Reading a nanobody interface on Erysiphe profilin

A tyrosine on the C-terminal helix of profilin from Erysiphe was the landmark of this binding site, offering both a ring to pack against and a hydroxyl for hydrogen bonding. The binder was a nanobody (VHH). Nothing here was measured at the bench: both the structures and the changes in binding were computed.

Target sequence: MSWQRALLGSGHVDLATIVGFEDQAIWASSKGFVPSADEIKEIISGLKQTNLDKLRVDGLYIAGERYVLTKSEDRTLIVRKGKEGVVIVKSKKAILIAHYNESMLATNCSFIVEGLADYLEKQGY

Starting nanobody: QVQLVESGGGLVQVGGSLRLSCVVSGSIFSLYIVGWYRQAPGKRREMVADIFNAEAINYAGSVKGRFTISRDNAKKTSYLQMNNVKPEDTGVYYCRLGGRGDYWGQGTQVTVSS

Backbone model:
């Protein structure tokens, strides 16, 4: 799937996973960055804003690693673990899950992921 | 302040070639989707091509196979290579930075003569 490679090629994302929103299937993923089925359900609940209190207490697990919720707004979740984190954005049909490392900025990562989500929605995704 | 400056427009004969350039200042260019749009007289503005990076490029059906969009992030520049031009390609061509922004250039005229 070219969208996962587009995120990685930006220079602001080091690991990425694309999930289909309706089927909750993994369309593409980086090695070692594959959310479990239960983790995907928690991500979707967070995007729908139906479990935010739970997420703030328990954290959000992605590929087995615990992250702390720092932002939830509209179609976007931002979670952190120290100086790295994950930006999660839903388009019409996809969930973009992008990790940034310590050498990257959350704001640049978010800008890239939000931009790709807009691009996908323009194409019907 | 973000500024986009298109260049390379002009008169070109049917079947000919032309390369448009868009130089961007005042932004982190690599963060934006670059698009080329065109507007013929009496028509609404339409998408011609856009590029996120080499892995994510789209073309309007009417130009696919004839036009090539590219970008050089180091030069903060996008190019639209127009080959085998047709009369319907006549119009003002606009460069756009999209995604998490919406910035437009002033446009450059392309006129295809028979």
């Amino acid at each position: 799937m070219s969208w996962q490679r587009a995120l990685l090629g930006s220079g602001h994302v080091d690991l990425a996973t694309i999930v289909g929103f309706e089927d909750q299937a993994i369309w593409a993923s980086s090695k070692g960055f594959v959310p479990s089925a239960d983790e995907i359900k928690e991500i979707i609940s967070g995007l729908k804003q139906t479990n935010l209190d739970k997420l703030r207490v328990d954290g959000l697990y992605i590929a087995g690693e615990r992250y702390v919720l720092t932002k939830s707004e509209d179609r976007t979740l931002i979670v952190r673990k120290g100086k790295e984190g994950v930006v999660i954005v839903k388009s019409k049909k996809a969930i973009l899950i992008a990790h940034y490392n310590e050498s990257m900025l959350a704001t640049n990562c978010s800008f890239i992921v939000e931009g790709l989500a807009d691009y996908l929605e323009k194409q019907g995704y | 302040q973000v500024q986009l400056v298109e260049s390379g427009g002009g008169l070109v004969q049917v079947g000919g070639s032309l390369r448009l350039s868009c130089v961007v200042s005042g932004s982190i260019f690599s963060l934006y989707i670059v698009g080329w749009y065109r507007q013929a007289p009496g028509k609404r503005r339409e998408m011609v091509a856009d590029i996120f990076n080499a892995e994510a490029i789209n073309y309007a059906g009417s130009v696919k196979g004839r036009f090539t969009i590219s970008r050089d992030n180091a030069k903060k520049t996008s190019y639209l290579q127009m080959n085998n031009v047709k009369p319907e390609d006549t119009g003002v061509y606009y460069c756009r930075l999209g995604g998490r922004g919406d910035y437009w250039g002033q446009g450059t005229q392309v006129t295809v003569s028979s």

Residues are numbered sequentially along each chain, not by an antibody convention. In the starting model that tyrosine, target Y119, met binder I33 from CDR1 and D50 and A56 from CDR2. Binder L31 and Y32 lay against target F111 on the same helix, while binder F52, N53 and E55 reached the target's N-terminal helix around A6. In CDR3, R96 and R100 sat near target K122 and R75, respectively. Each design was made from the running best and compared with it, beginning with this nanobody.

1. L31Y, in CDR1, was predicted to bind worse. The leucine had nestled among target H12, N108, F111 and I112, and with tyrosine the complex could not be modelled reliably. A longer ring with a polar tip may fit this partly hydrophobic patch poorly. The starting nanobody remained the running best.

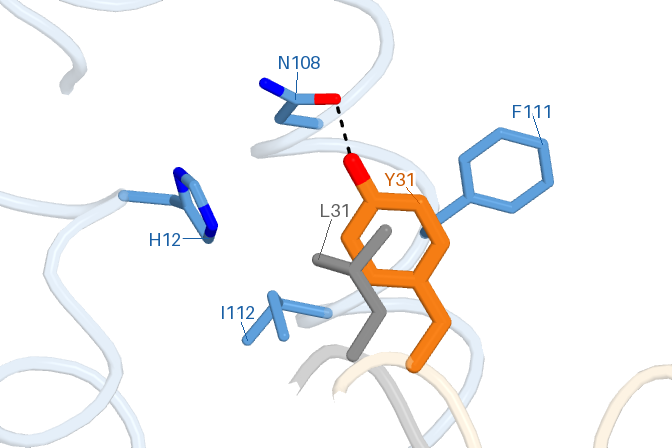
L31Y beside target H12, N108, F111 and I112, with the old side chain gray, the new one orange and target residues blue. These views use one predicted model apiece and draw its polar contacts as dashes; some don't hold up in repeat predictions, and the text doesn't count them.

2. Y32I/F52R/N58G was expected to be a weaker binder and was set aside. Binder Y32 had rested on target F111, F52 on target A6, I112 and L116, and N58 had hydrogen-bonded to target Q123. No dependable pose emerged for the variant. Placing a charged arginine against nonpolar side chains was a plausible cost, but the three substitutions were not separated.

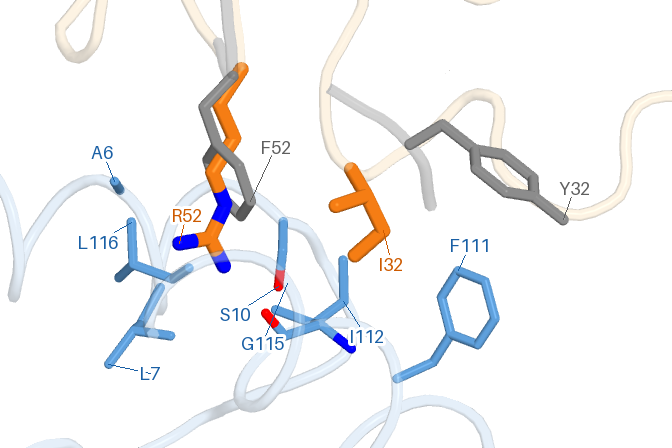
F52R and Y32I, overlaid on the earlier pose, near target A6, F111, I112 and L116.

3. With E55Y, in CDR2, the nanobody was predicted to bind better. The glutamate had lain against target R5 and A6 and formed a salt bridge with R5. Tyrosine gave up the salt bridge but kept both neighbours. Its broad ring may have covered this helix surface more effectively, and an exposed charge pair often contributes little because water competes for it. This design became the running best.

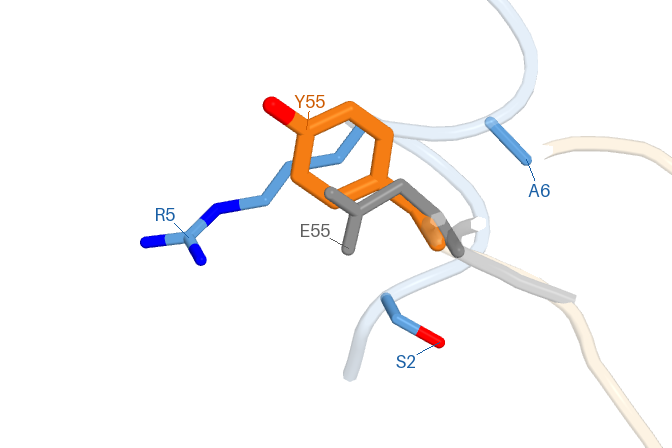
E55Y with target S2, R5 and A6.

4. Adding G99L, in CDR3, gave what was expected to be a stronger binder. Glycine had only grazed target G115 and D118, whereas leucine settled against target D118 and Y119. The neighbouring binder residue R100 lost its packing with target F111, E114 and G115, so in this pose the new contact apparently outweighed that loss. G99L was carried forward with E55Y.

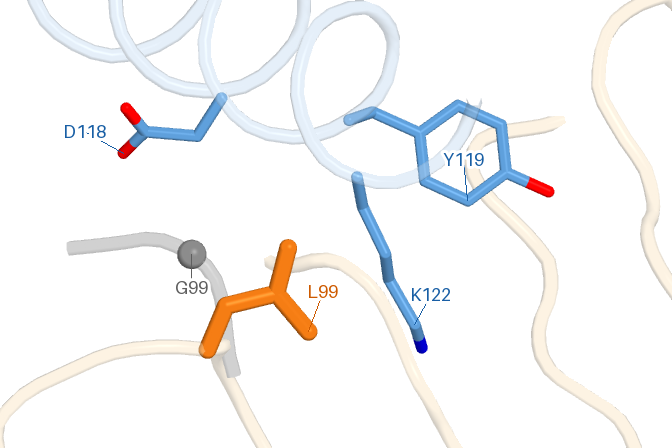
G99L near target D118, Y119 and K122, with the old binder overlaid on the new pose.

5. G98Q, next door in CDR3, was predicted to bind worse. Glycine had made no consistent contact, and glutamine added a hydrogen bond to target K122. Binder F52, N58 and L99 also gained packing, but L31 came away from target H12 and N108, and Y32 from target F111. The gains seem not to have paid for loosening CDR1, and the substitution was dropped.

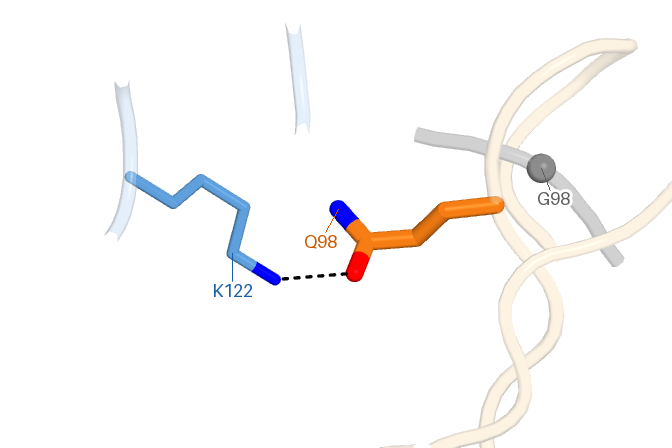
G98Q with target K122.

6. A54P/N58I/L99G was predicted to bind far better. In CDR2, N58 had by then been making a backbone hydrogen bond with target Y119; isoleucine instead packed against target M1, W3 and Y119, a hydrophobic group suited to a branched nonpolar side chain. P54, like the alanine before it, had no lasting target contact, and the restored G99 surrendered the leucine's packing. The pose shifted: binder F52 left target I112 and gained W3 and Y119, binder N53 traded packing against target A6 for a hydrogen bond to the R5 backbone, and binder D50 lost a salt bridge to target K122. I58 was the most visible explanation, although proline may have shaped the loop, and no single substitution could be credited. The running best now carried A54P/E55Y/N58I.

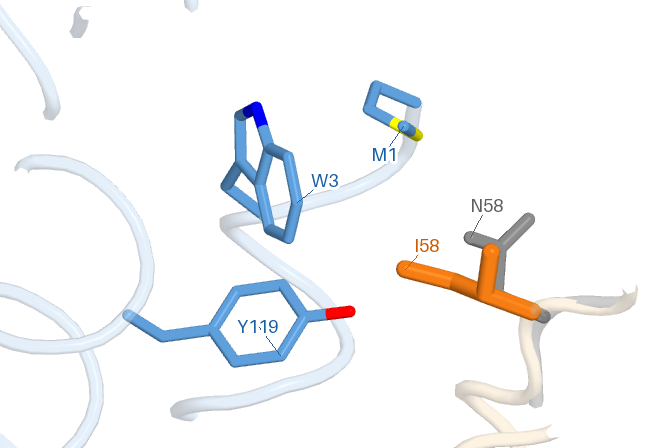
N58I among target M1, W3 and Y119, with the old binder overlaid on the new pose.

7. F52L/Y55E/I58D, all in CDR2, was expected to be a far weaker binder. F52 had spanned target W3, A6, L116 and Y119, but leucine kept only A6. Aspartate at 58 hydrogen-bonded to target Y119 in place of the isoleucine's hydrophobic packing, while position 55 was marginal with either residue. The hydrogen bonds from binder D50 to target Y119 and from binder N53 to the target R5 backbone also disappeared. Lost nonpolar contact was the likely cause, and the design was not kept.

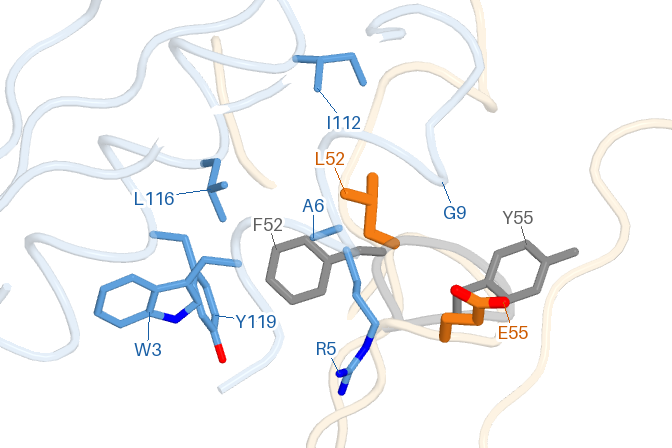
F52L and Y55E with target residues including W3, R5, A6, L116 and Y119.

8. Much worse binding was also predicted for L31I/D50V/A56I. L31 had occupied the patch around target F111, D50 had touched and hydrogen-bonded to target Y119, and A56 had sat against target R5 and A6. The variant could not be placed with confidence. Valine cannot make the aspartate's side-chain hydrogen bond, which may have mattered, but any of the three substitutions could have contributed.

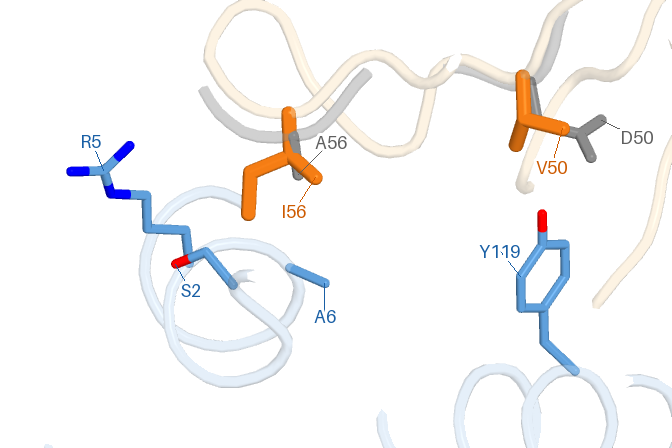
A56I and D50V, overlaid on the earlier pose, near target S2, R5, A6 and Y119.

9. L31T/D50W/Y55Q was expected to be a much weaker binder. Threonine offered less nonpolar surface than the leucine that had met target F111 and I112, and bulky tryptophan replaced the aspartate bonded to target Y119. Y55 had merely brushed target R5 and G9. That made positions 31 and 50 the likelier culprits, though no trustworthy pose was available to check this. The running best stood.

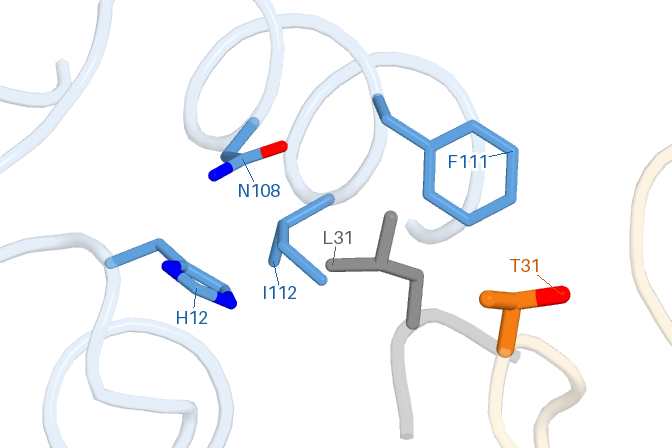
L31T with target H12, N108, F111 and I112.

10. Y55E alone was predicted to bind about as well as the running best. Both side chains only skimmed target R5 and G9. The tyrosine had helped in design 3, but the pose had since moved and apparently left it at the fringe. The value of a substitution can therefore change as its surroundings change. Y55 was retained.

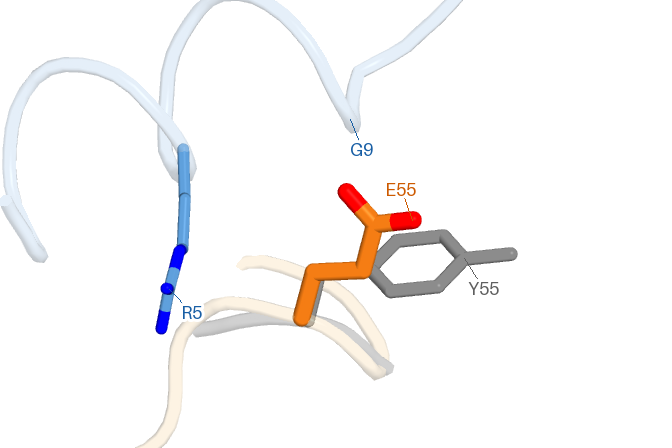
Y55E with target R5 and G9.

11. R96P, at the base of CDR3, was predicted to bind far worse. The arginine's positive charge had been close to that of target K122, yet replacing it left the binding pose uncertain. That contact did not explain the result. Proline restricts the backbone and lacks an amide hydrogen, so it may have distorted the support for the loop. R96 stayed.

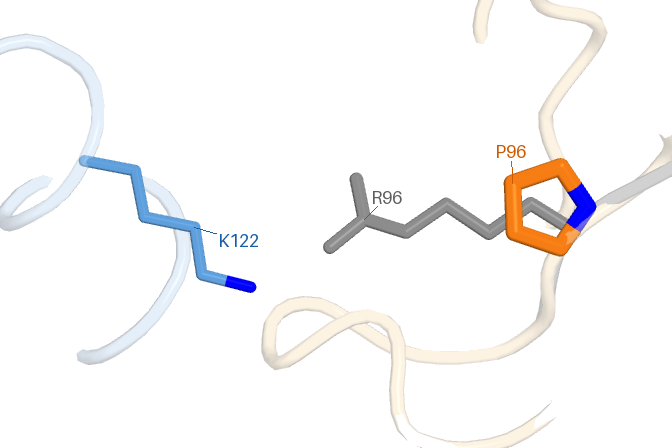
R96P, overlaid on the earlier pose, near target K122.

12. A far weaker binder was expected from G99I. Glycine had lightly touched target G115 and D118, and isoleucine managed only a glancing contact with D118. Across the interface, binder F52 lost target W3, and binder I58 lost target M1 and W3. Leucine had helped here in design 4, before the pose shifted; in the newer arrangement, bulk at 99 seemed to pull CDR2 away from the target's N-terminus.

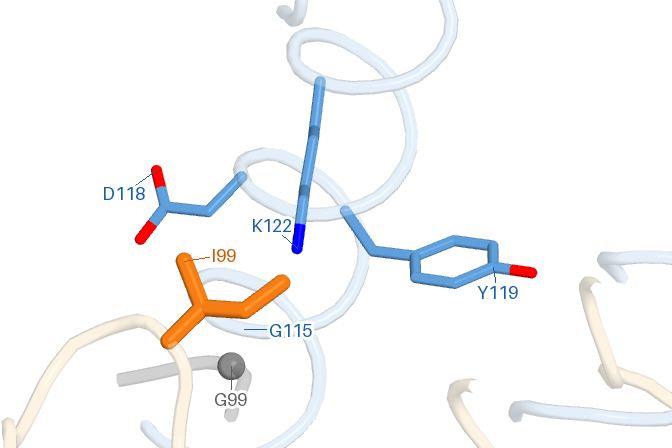
G99I with target G115, D118, Y119 and K122.

13. F52L on its own was predicted to bind far worse. The phenylalanine's packing against target W3, A6, L116 and Y119 shrank to faint contact with A6 and I112. Binder N53 lost its hydrogen bond to the target R5 backbone, and binder I58 lost target W3. This isolated one substitution from design 7 and suggested that hydrophobicity was not enough: the ring's size and flat shape probably let it bridge the two helices.

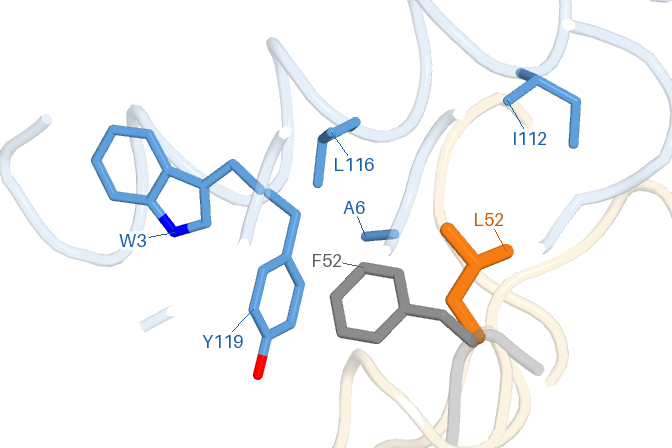
F52L with target W3, A6, I112, L116 and Y119.

14. With I33Y, in CDR1, the nanobody was expected to be a much weaker binder. Isoleucine had leaned on target Y119, and the tyrosine variant yielded no reliable pose. Binder D50, F52 and I58 already surrounded the same target residue, so there may have been no room for another ring. I33 was kept.

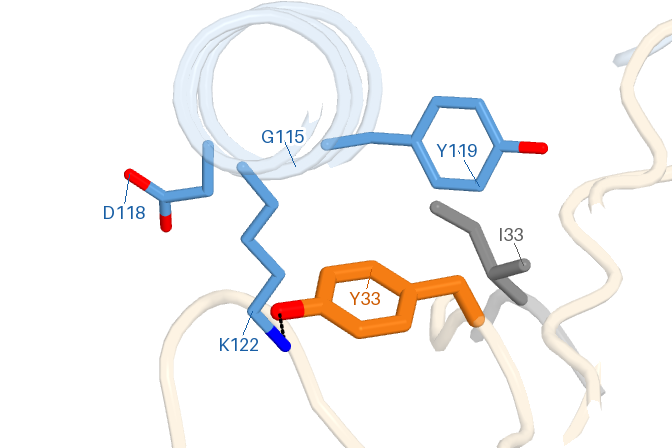
I33Y with target G115, D118, Y119 and K122.

15. G99V was predicted to bind worse. Valine turned the glycine's slight contact with target G115 into real packing, and binder R100 gained a salt bridge to target E114. These apparently favorable changes did not account for the outcome, and the running best kept its glycine.

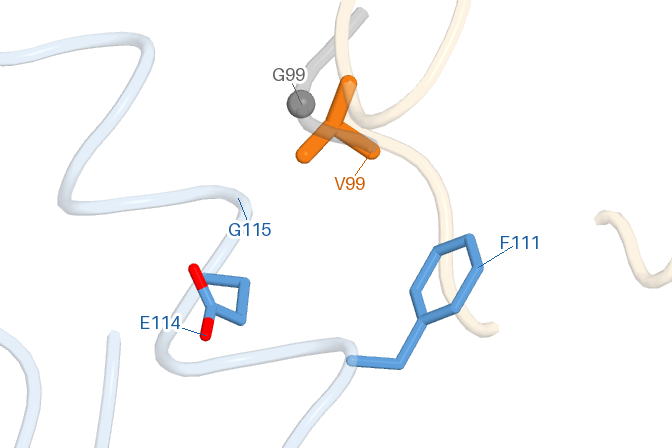
G99V with target F111, E114 and G115.

16. A56Y, in CDR2, left predicted binding essentially unchanged. Tyrosine kept the alanine's contacts with target R5 and A6 and extended to M1 and S2, while binder Y55 came to rest on target G9. However, binder F52 lost target W3, and binder I58 lost target M1 and W3. The new contacts appeared simply to offset the old ones, and the substitution was not adopted.

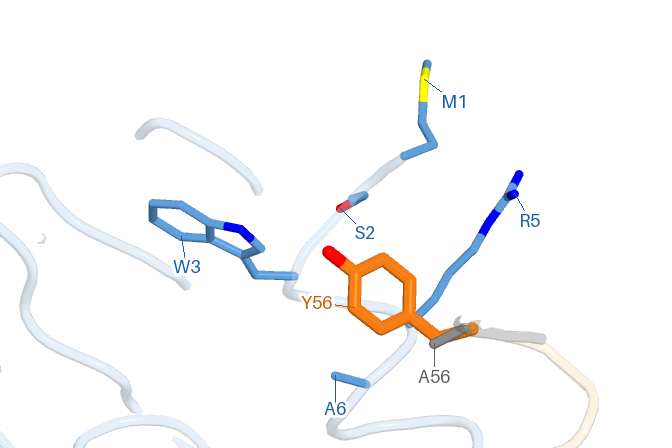
A56Y with target M1, S2, W3, R5 and A6.

17. G99K was expected to be a far weaker binder. Where glycine had just reached target G115 and D118, lysine gave no convincing pose. Its charge might have been unwelcome near target K122, but uncharged valine and isoleucine had also fared worse on this running best. Limited room, or a need for glycine's backbone flexibility, would fit all three.

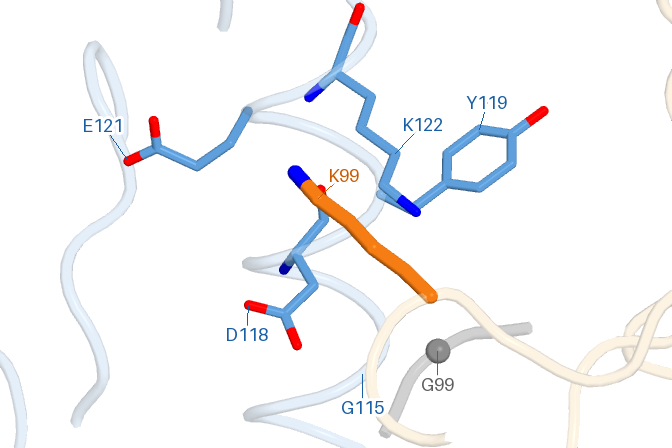
G99K, overlaid on the earlier pose, near target G115, D118, Y119, E121 and K122.

The best overall was design 6, which differed from the starting nanobody by A54P/E55Y/N58I. It was predicted to bind far better than the start, and its interface was modelled with confidence.

Final sequence: QVQLVESGGGLVQVGGSLRLSCVVSGSIFSLYIVGWYRQAPGKRREMVADIFNPYAIIYAGSVKGRFTISRDNAKKTSYLQMNNVKPEDTGVYYCRLGGRGDYWGQGTQVTVSS

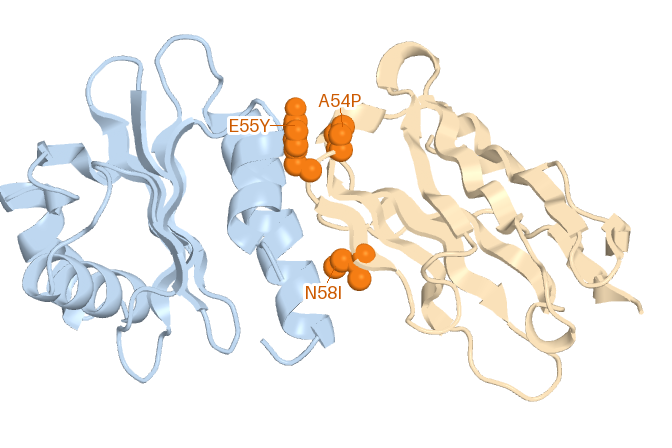
The whole final complex, with the target pale blue, the binder pale orange and the side chains that differ from the start as orange spheres.

Taken together, the predictions favored a binder that joined the target's two terminal helices through hydrophobic packing around Y119. The clearest preference was for aromatic F52, which spanned target W3, A6, L116 and Y119 and which leucine could not replace. Nonpolar I58 reached target M1, W3 and Y119, and D50 supplied a hydrogen bond to Y119, although both positions were only changed in combinations. In CDR1, aliphatic L31 near target F111 and I33 against target Y119 were each preferred to tyrosine.

Around this core, binder N53 hydrogen-bonded to the backbone of target R5 and A6, and binder R100 and D102 formed salt bridges with target D118 and K122, respectively; none of the three was varied. The edge was more permissive in the final pose, accepting tyrosine or glutamate at 55 and alanine or tyrosine at 56. The predictions favored glycine over glutamine at 98 and, once the pose had shifted, glycine at 99. They argued against proline at 96 and, more tentatively, against charged residues at 52 and 58. Added bulk brought no predicted gain when it drew F52 and I58 away from target W3.